One nanobody against a hydrogenase component, one substitution at a time

The target is a putative Ech hydrogenase component from Elusimicrobium minutum, possibly one domain of it: MLKKNTDEELKELLEKDFDGMITDVTIKKLHRVYCMALGKDIYPITEILMNKLGFDYLCTITGVDCGDSIHALYHWGSKEGVLLTIEAVLPMDNLKLKSITPLIRGAVYYERELADLLGVEVEGLPEGNRYPLDEDFPKDQYPLRKNWDAAKYIKEHEKQEAEIKKLEGDNLCQK
The starting binder is a nanobody, numbered like the target by simple position along the chain shown: QVQLVESGGGLVQPGRSLRLSCAASGYTISRSYVAWYRQAPGKQRELVASIFGEDFPLYADSVKGRFTISRDNGKNTVYLQMNSLKPEDTAVYYCNVPARDYWGQGTQVTVSS

In silico complex, binder last:
Amino acid sequence: MLKKNTDEELKELLEKDFDGMITDVTIKKLHRVYCMALGKDIYPITEILMNKLGFDYLCTITGVDCGDSIHALYHWGSKEGVLLTIEAVLPMDNLKLKSITPLIRGAVYYERELADLLGVEVEGLPEGNRYPLDEDFPKDQYPLRKNWDAAKYIKEHEKQEAEIKKLEGDNLCQK
Amino acid sequence: QVQLVESGGGLVQPGRSLRLSCAASGYTISRSYVAWYRQAPGKQRELVASIFGEDFPLYADSVKGRFTISRDNGKNTVYLQMNSLKPEDTAVYYCNVPARDYWGQGTQVTVSS
Repeated sequence: MLKKNTDEELKELLEKDFDGMITDVTIKKLHRVYCMALGKDIYPITEILMNKLGFDYLCTITGVDCGDSIHALYHWGSKEGVLLTIEAVLPMDNLKLKSITPLIRGAVYYERELADLLGVEVEGLPEGNRYPLDEDFPKDQYPLRKNWDAAKYIKEHEKQEAEIKKLEGDNLCQK
Repeated sequence: QVQLVESGGGLVQPGRSLRLSCAASGYTISRSYVAWYRQAPGKQRELVASIFGEDFPLYADSVKGRFTISRDNGKNTVYLQMNSLKPEDTAVYYCNVPARDYWGQGTQVTVSS
């Protein structure tokens, strides 16, 4: 069982040792620590987290459209069982992040989710297969944005399925 | 007890200015992420402006260039300077600290000729 002073020690470190890049440090409940940052600062924050505080487990990255900004929530686990959430603010007119995959390779799929679902430009993201959206999903649509038109997508997707079934029917007798 | 108290609303003619204040007590907002929301009758509450850290303001497109968010850490207060007011700016304006989910009770702004 982790000691209560572990959370307070982390809070003090977050407030003092990150060159002012972190704000709003809150102990939400035992072993659940929260803070906020700017998107541009995530890479240097991650360096300090991993190198100086020993966070080595990135649980996930969650993206949210907040209207004037997109927020990326980085959820980190520690060996002491502390969950640290860093909510990064990305201005809507500059939706850019520097990829943290040079520091932790496990970030790659989470960062692809930000790019595909919310349209965040992740600089230095390794190339690879599209994820989580199918390759035929429109590249100019972002399903987690508030302005996404799901009805239009569904109508277009139904047309594609019908065309595929027609082609498959023509080929079913090959055997 | 934490309180956020908005003030500075009122009735003004189009083209005029108002300055809203959000004073915090029981909580230090000097470096906090603070947001102004507004809610017009029959509409959903919408984000108007926010300020991160000491001086990183963000604005909704509808107010960019007309509204300025700022803070005075000595007074534990965040301001929204609203210039060139339009009838569509009519709403109740709320101050919010998202990290703690603190909300003020709101201040009415009415822009009418």
Everything here is computed, not measured: models generated the complexes, and scoring those interfaces gave the predicted effects on binding.

Step 1. Phe52 sits in the binder's CDR2, where it packs against the target's Met36, Ala37, Leu38 and Val89. The substitution is F52Y, which keeps the ring and adds a hydroxyl. True or false: relative to the starting design, F52Y would favor binding to the target?

Prediction: False; it would disfavor binding, and by a wide margin. The parent stays as it is. The modelled complex has no reliable placement for Tyr52, so there are no new contacts to read and the cause stays open.

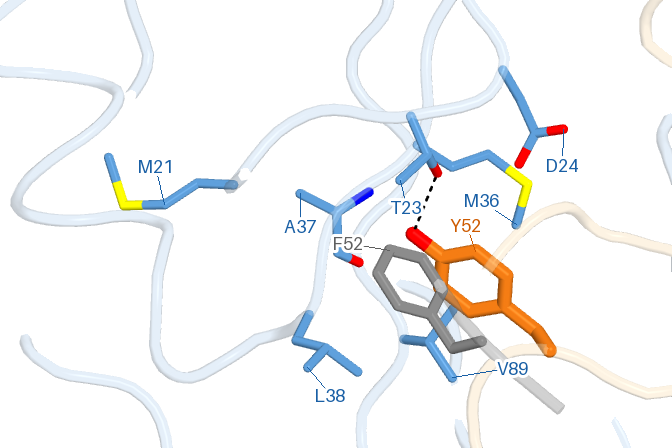
F52Y in close-up, with the old side chain in gray, the new one in orange and target residues, including Met36, Leu38 and Val89, in blue. Here and below, any dashes link polar atoms that lie close in one sampled model; the text counts only contacts that most of the models share.

Step 2. Pro98 is in the binder's CDR3 and makes no steady contact with the target. The substitution is P98H. Is binding lost with P98H?

Prediction: No, it's gained, and P98H becomes part of the new parent. His98 packs on the target's Met36 and hydrogen-bonds to its Glu87, while the binder's Tyr33 now also packs on the target's Val89. A likely reason is that histidine offers a polar side chain to an acidic residue, which proline cannot do.

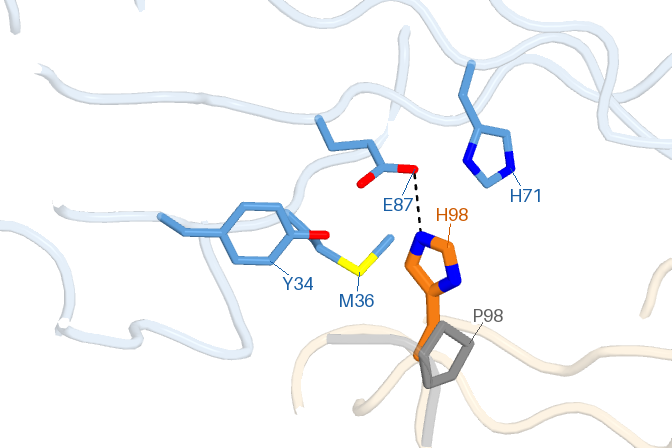
P98H in close-up, with the target's Tyr34, Met36, His71 and Glu87.

Step 3. F52Y comes up again, now in the parent carrying His98. Phe52 still packs on the target's Met36, Ala37, Leu38 and Val89. Relative to this parent, would F52Y be expected to raise or lower binding to the target?

Prediction: Neither; it would likely leave binding about unchanged, so the parent keeps Phe52. This time Tyr52 is placed clearly. It holds all four of those contacts, adds packing on the target's Thr23, and hydrogen-bonds to Thr23 and to the backbone of Met36 and Ala37. Perhaps the cost of putting a hydroxyl in a largely nonpolar patch cancels what those bonds add.

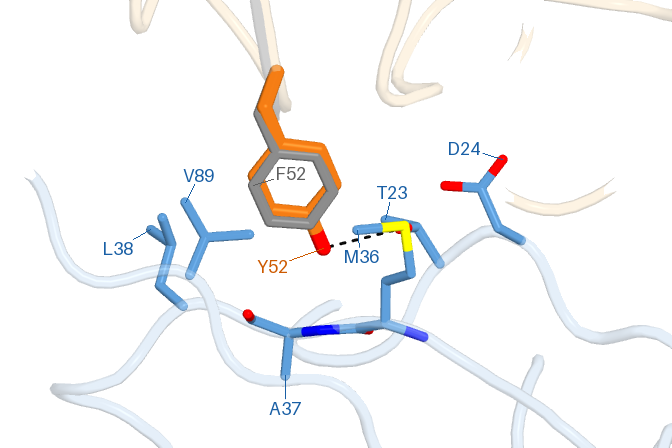
F52Y in the His98 parent, with the target's Thr23, Asp24, Met36, Ala37, Leu38 and Val89.

Step 4. Tyr33, in the binder's CDR1, packs on the target's Met36, His71 and Val89. The substitution is Y33S, trading a large aromatic side chain for a small polar one. What consequence does Y33S have for the binding of the nanobody to the target?

Prediction: Binding becomes stronger, and Y33S joins the parent. Ser33 hydrogen-bonds to the target's Asp24 through both its backbone and its side chain, and still packs on Met36. There are costs: the binder's Tyr27 and Ser32 lose their hydrogen bonds to Asp24, and Phe52 swaps Ala37 for His71. The likely gain is a compact polar group suited to an acidic neighbor.

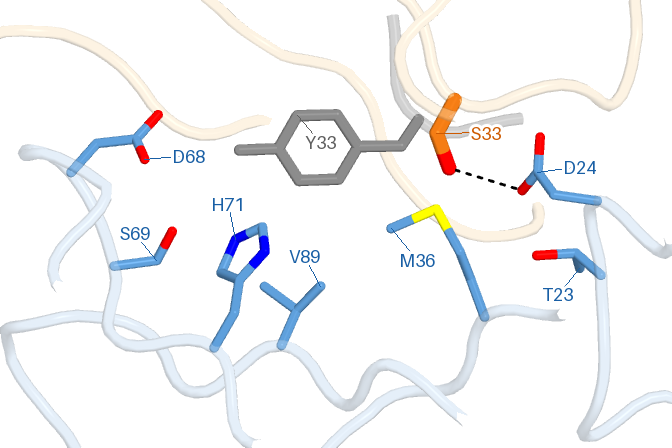
Y33S in close-up, with target residues including Asp24, Met36, His71 and Val89.

Step 5. Leu58, toward the end of the binder's CDR2, packs on the target's Asp68 and Pro91. The substitution is L58N. Quick question: does L58N make the nanobody bind the target better?

Prediction: No, it binds much worse, and the parent keeps Leu58. The model gives Asn58 no dependable position at the interface. Asparagine is polar, so it is probably a poor replacement for leucine's nonpolar contact with Pro91.

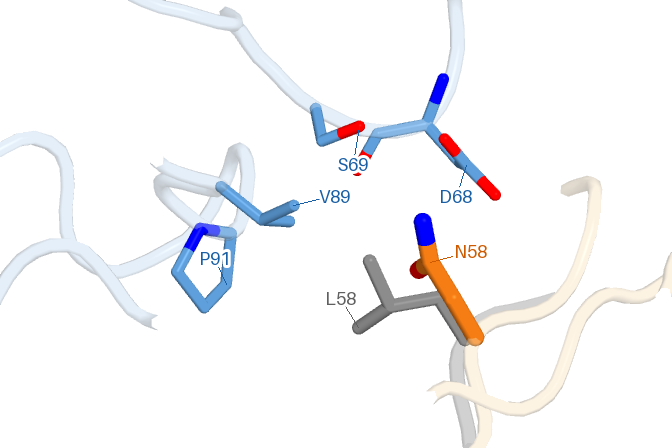
L58N laid onto the earlier design's pose, with the target's Asp68, Ser69, Val89 and Pro91.

Step 6. The binder's His98 packs on the target's Met36 and hydrogen-bonds to Glu87. The substitution is H98P, which restores the starting residue in a parent that now has Ser33. Does H98P make this nanobody a weaker binder of the target?

Prediction: Yes, far weaker, and His98 stays. Pro98 has no trustworthy pose in the model. The plainest inference is that proline's side chain cannot replace the hydrogen bond to Glu87.

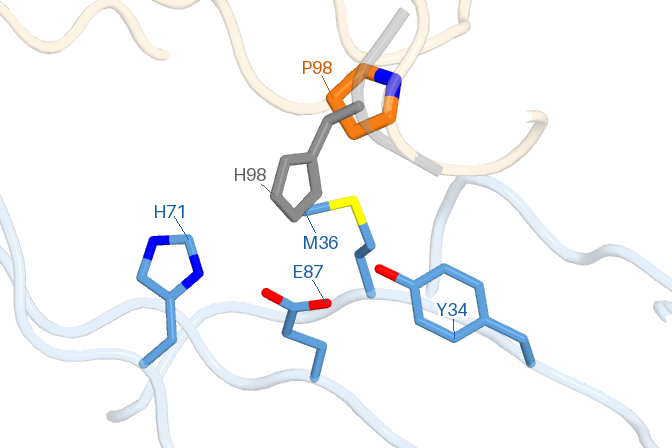
H98P in close-up, with the target's Tyr34, Met36, His71 and Glu87.

Step 7. In the current parent, the binder's Phe52 packs on the target's Met36, His71 and Val89. The substitution is F52L, still nonpolar but without the ring. True or false: relative to the parent, F52L would favor binding to the target?

Prediction: False; it would strongly disfavor binding, and the parent is unchanged. Leu52 is not placed with any confidence. Leucine is as greasy as this patch seems to ask for, so the missing aromatic ring is the likelier problem.

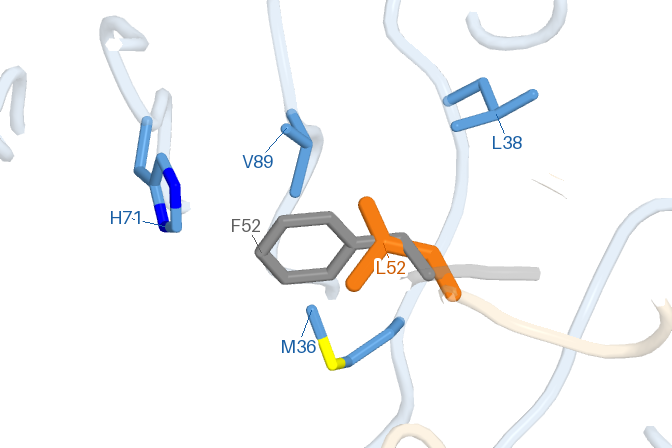
F52L in close-up, with the target's Met36, Leu38, His71 and Val89.

Step 8. Glu54, in the binder's CDR2, makes no steady contact with the target. The substitution is E54N, which removes a negative charge. Is binding lost with E54N?

Prediction: No, it improves, and E54N enters the parent. Asn54 itself only grazes the target's Thr23 and Leu38. The larger changes are nearby: the binder's Arg31 gains a hydrogen bond to the backbone of Ile22 and a backbone-to-backbone one with Asp24. Against that, Ser50 loses its hydrogen bond to Asp68, Phe52 its packing on His71, and Ala99 its packing on Asp24. One possible reason is that losing a negative charge eases the fit to a surface that includes acidic Asp24.

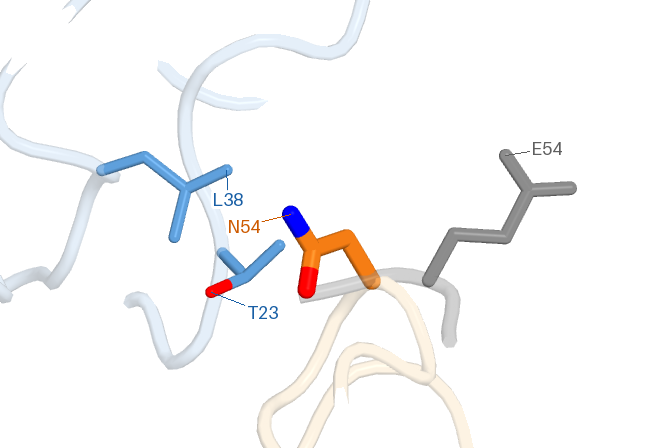
E54N in close-up, with the target's Thr23 and Leu38.

Step 9. Gly53, next door in the binder's CDR2, lightly brushes the target's Thr23 and Asp24. The substitution is G53A, adding a single methyl group. Relative to the parent, would G53A be expected to raise or lower binding to the target?

Prediction: Lower it, most likely, and by a lot; Gly53 stays. No dependable pose emerges for Ala53. Even a small side chain may be too much here, though without contacts to compare that is only a guess.

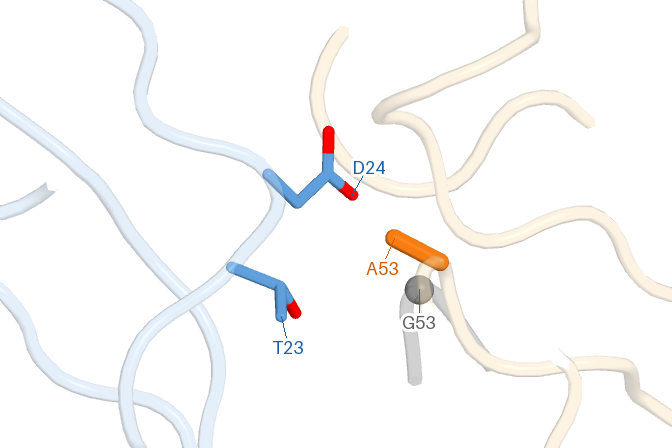
G53A in close-up, with the target's Thr23 and Asp24.

Step 10. H98P returns, now in the parent that also carries Asn54. The binder's His98 packs on the target's Met36 and Glu87, and hydrogen-bonds to Glu87. What consequence does H98P have for the binding of the nanobody to the target?

Prediction: Binding becomes much weaker, so the parent holds on to His98. Once more the model cannot settle on a position for Pro98. The inference from step 6 still fits: proline has no polar side chain to offer Glu87.

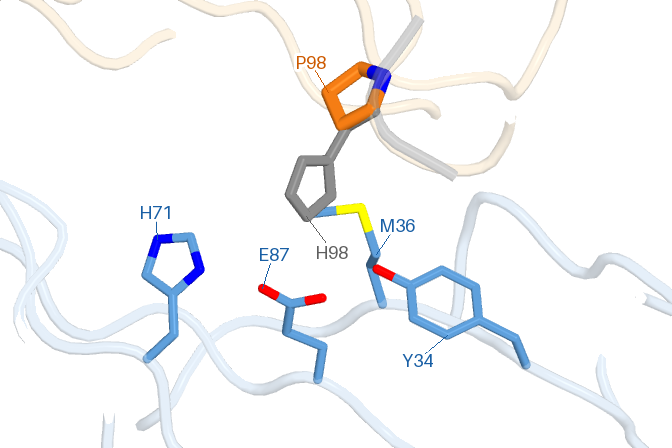
H98P in the Asn54 parent, with the target's Tyr34, Met36, His71 and Glu87.

Step 11. Arg100, in the binder's CDR3, packs on the target's Thr26 and hydrogen-bonds to the backbone of Ile27. The substitution is R100V. Quick question: does R100V make the nanobody bind the target better?

Prediction: No, binding stays about the same, and the parent keeps Arg100. Val100 merely skims Thr26, and the hydrogen bond is gone. That so little changes suggests arginine's contacts here add little overall, perhaps because holding a charged side chain in place has its own cost.

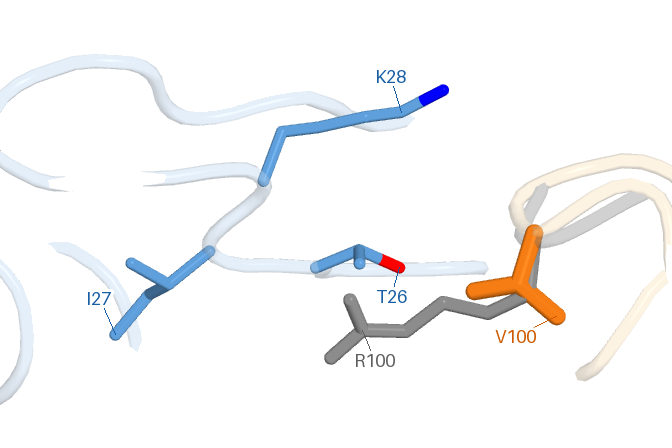
R100V in close-up, with the target's Thr26, Ile27 and Lys28.

Step 12. Back at Gly53, which touches the target's Thr23 and Asp24 only lightly, the substitution is G53L, a much bulkier change than alanine. Does G53L make this nanobody a weaker binder of the target?

Prediction: Yes, much weaker, and the parent is unchanged. Leu53 has no convincing placement either. Together with G53A, this fits the idea that the position has little room for a side chain.

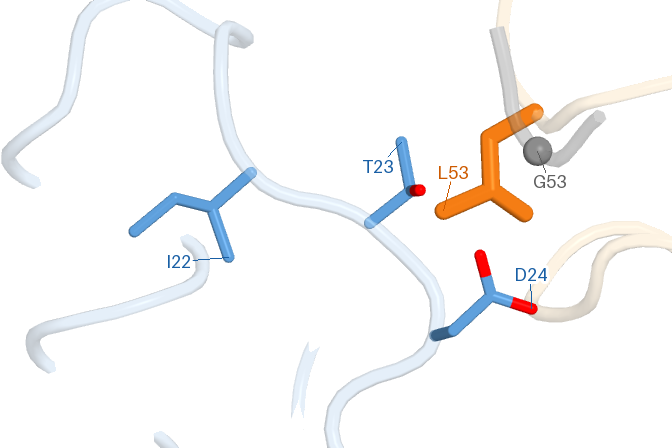
G53L laid onto the earlier design's pose, with the target's Ile22, Thr23 and Asp24.

Step 13. Ala99, in the binder's CDR3, makes a backbone hydrogen bond to the target's Lys28 and packs on Tyr34. The substitution is A99G. True or false: relative to the parent, A99G would favor binding to the target?

Prediction: False; it would disfavor binding by a large margin, so Ala99 stays. Gly99 just grazes Lys28, and the binder's Ser33 loses its packing on Met36. Glycine lacks the methyl group that alanine can rest against Tyr34, which probably contributes.

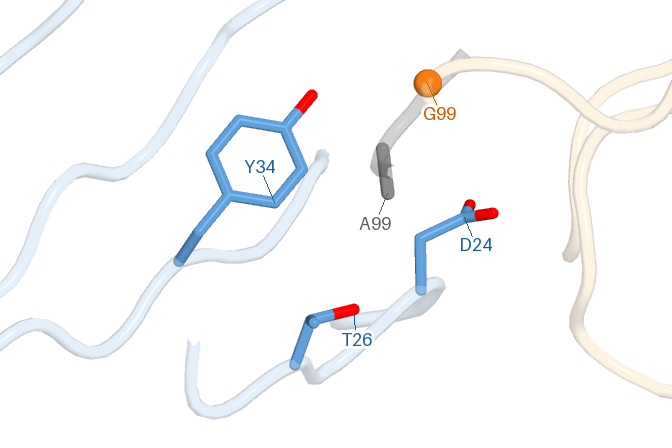
A99G in close-up, with the target's Asp24, Thr26 and Tyr34.

Step 14. Phe56, in the binder's CDR2, packs on the target's Leu38 and Pro91. The substitution is F56E. Is binding lost with F56E?

Prediction: Yes, binding declines sharply, and the parent keeps Phe56. Glu56 scarcely meets Leu38 and loses Pro91, while the binder's Asp61 ends up close to the target's Asp68, a pairing of like charges. A charged side chain is likely a poor match for this nonpolar spot.

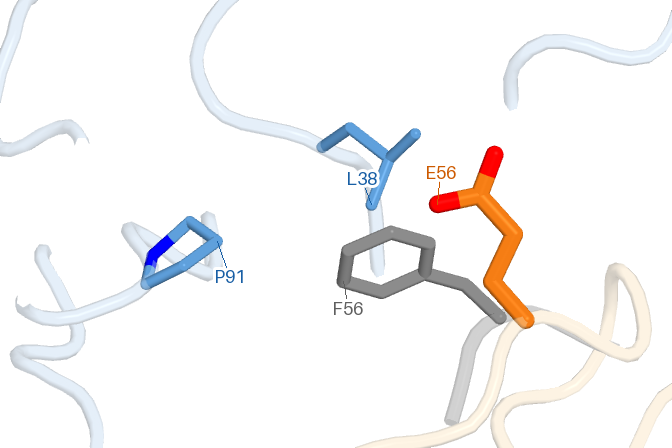
F56E in close-up, with the target's Leu38 and Pro91.

Step 15. The binder's Ser33 hydrogen-bonds to the target's Asp24 through backbone and side chain, and packs on Met36. The substitution is S33N, polar but larger. Relative to the parent, would S33N be expected to raise or lower binding to the target?

Prediction: Lower it, most likely, and by a lot; Ser33 stays. Asn33 keeps the backbone hydrogen bond and the packing on Met36 but loses the side-chain bond to Asp24. Phe52 gains Ala37 and Leu38, and Ala99 gains Asp24, yet these do not make up for it in the prediction. The lost bond is the likeliest reason, though it may not account for so large a drop.

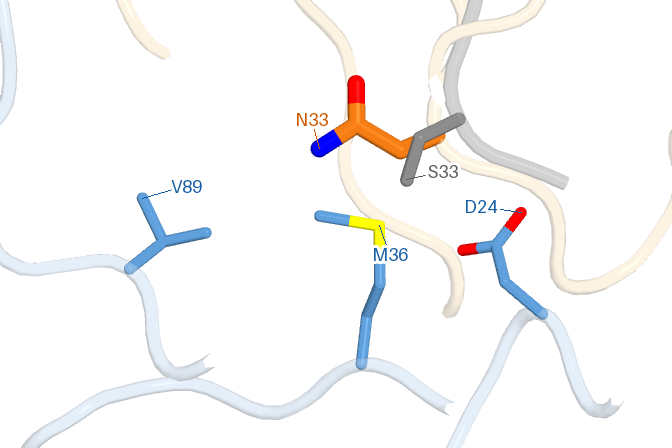
S33N in close-up, with the target's Asp24, Met36 and Val89.

The best design overall is therefore the parent from step 8, carrying P98H + Y33S + E54N. It is predicted to bind far better than the starting nanobody, and its modelled interface is confident: QVQLVESGGGLVQPGRSLRLSCAASGYTISRSSVAWYRQAPGKQRELVASIFGNDFPLYADSVKGRFTISRDNGKNTVYLQMNSLKPEDTAVYYCNVHARDYWGQGTQVTVSS

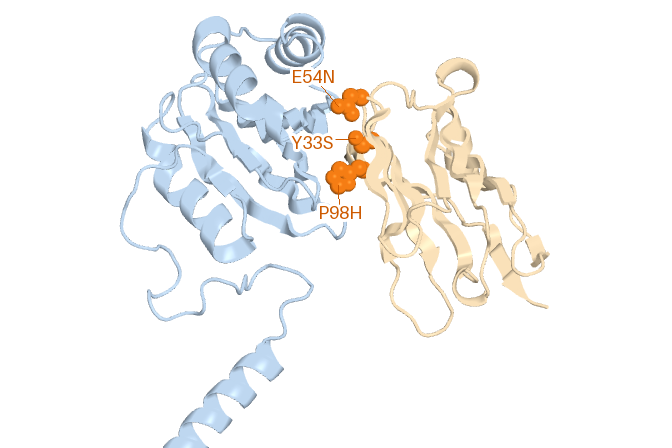
The whole final complex, with the target in pale blue, the binder in pale orange and the side chains that differ from the start as orange spheres.

So what does this target want from a binder? Around its Met36, Leu38, Val89 and Pro91, the predictions favor nonpolar side chains. Position 52 does best with an aromatic one: phenylalanine is the safe choice, tyrosine is neutral in one parent and harmful in another, and leucine fails. Positions 56 and 58 favor phenylalanine and leucine; the one polar or charged replacement tried at each is costly.

Near the acidic residues, small or well-placed polar groups do better. Serine at 33 suits Asp24, where both tyrosine and asparagine do worse, so polarity alone is not enough. Histidine at 98 reaches Glu87 and Met36, and proline loses out in every comparison. At 54, asparagine is favored over glutamate, though its benefit may come through neighboring contacts.

Backbone-sensitive spots call for restraint. Keep glycine at 53, since both alanine and leucine are predicted to be harmful, and keep alanine rather than glycine at 99. Position 100 looks more forgiving, as valine does about as well as arginine. Arg31 makes several contacts with the stretch from Gly20 to Asp24, but no substitution tests it, so its importance remains open.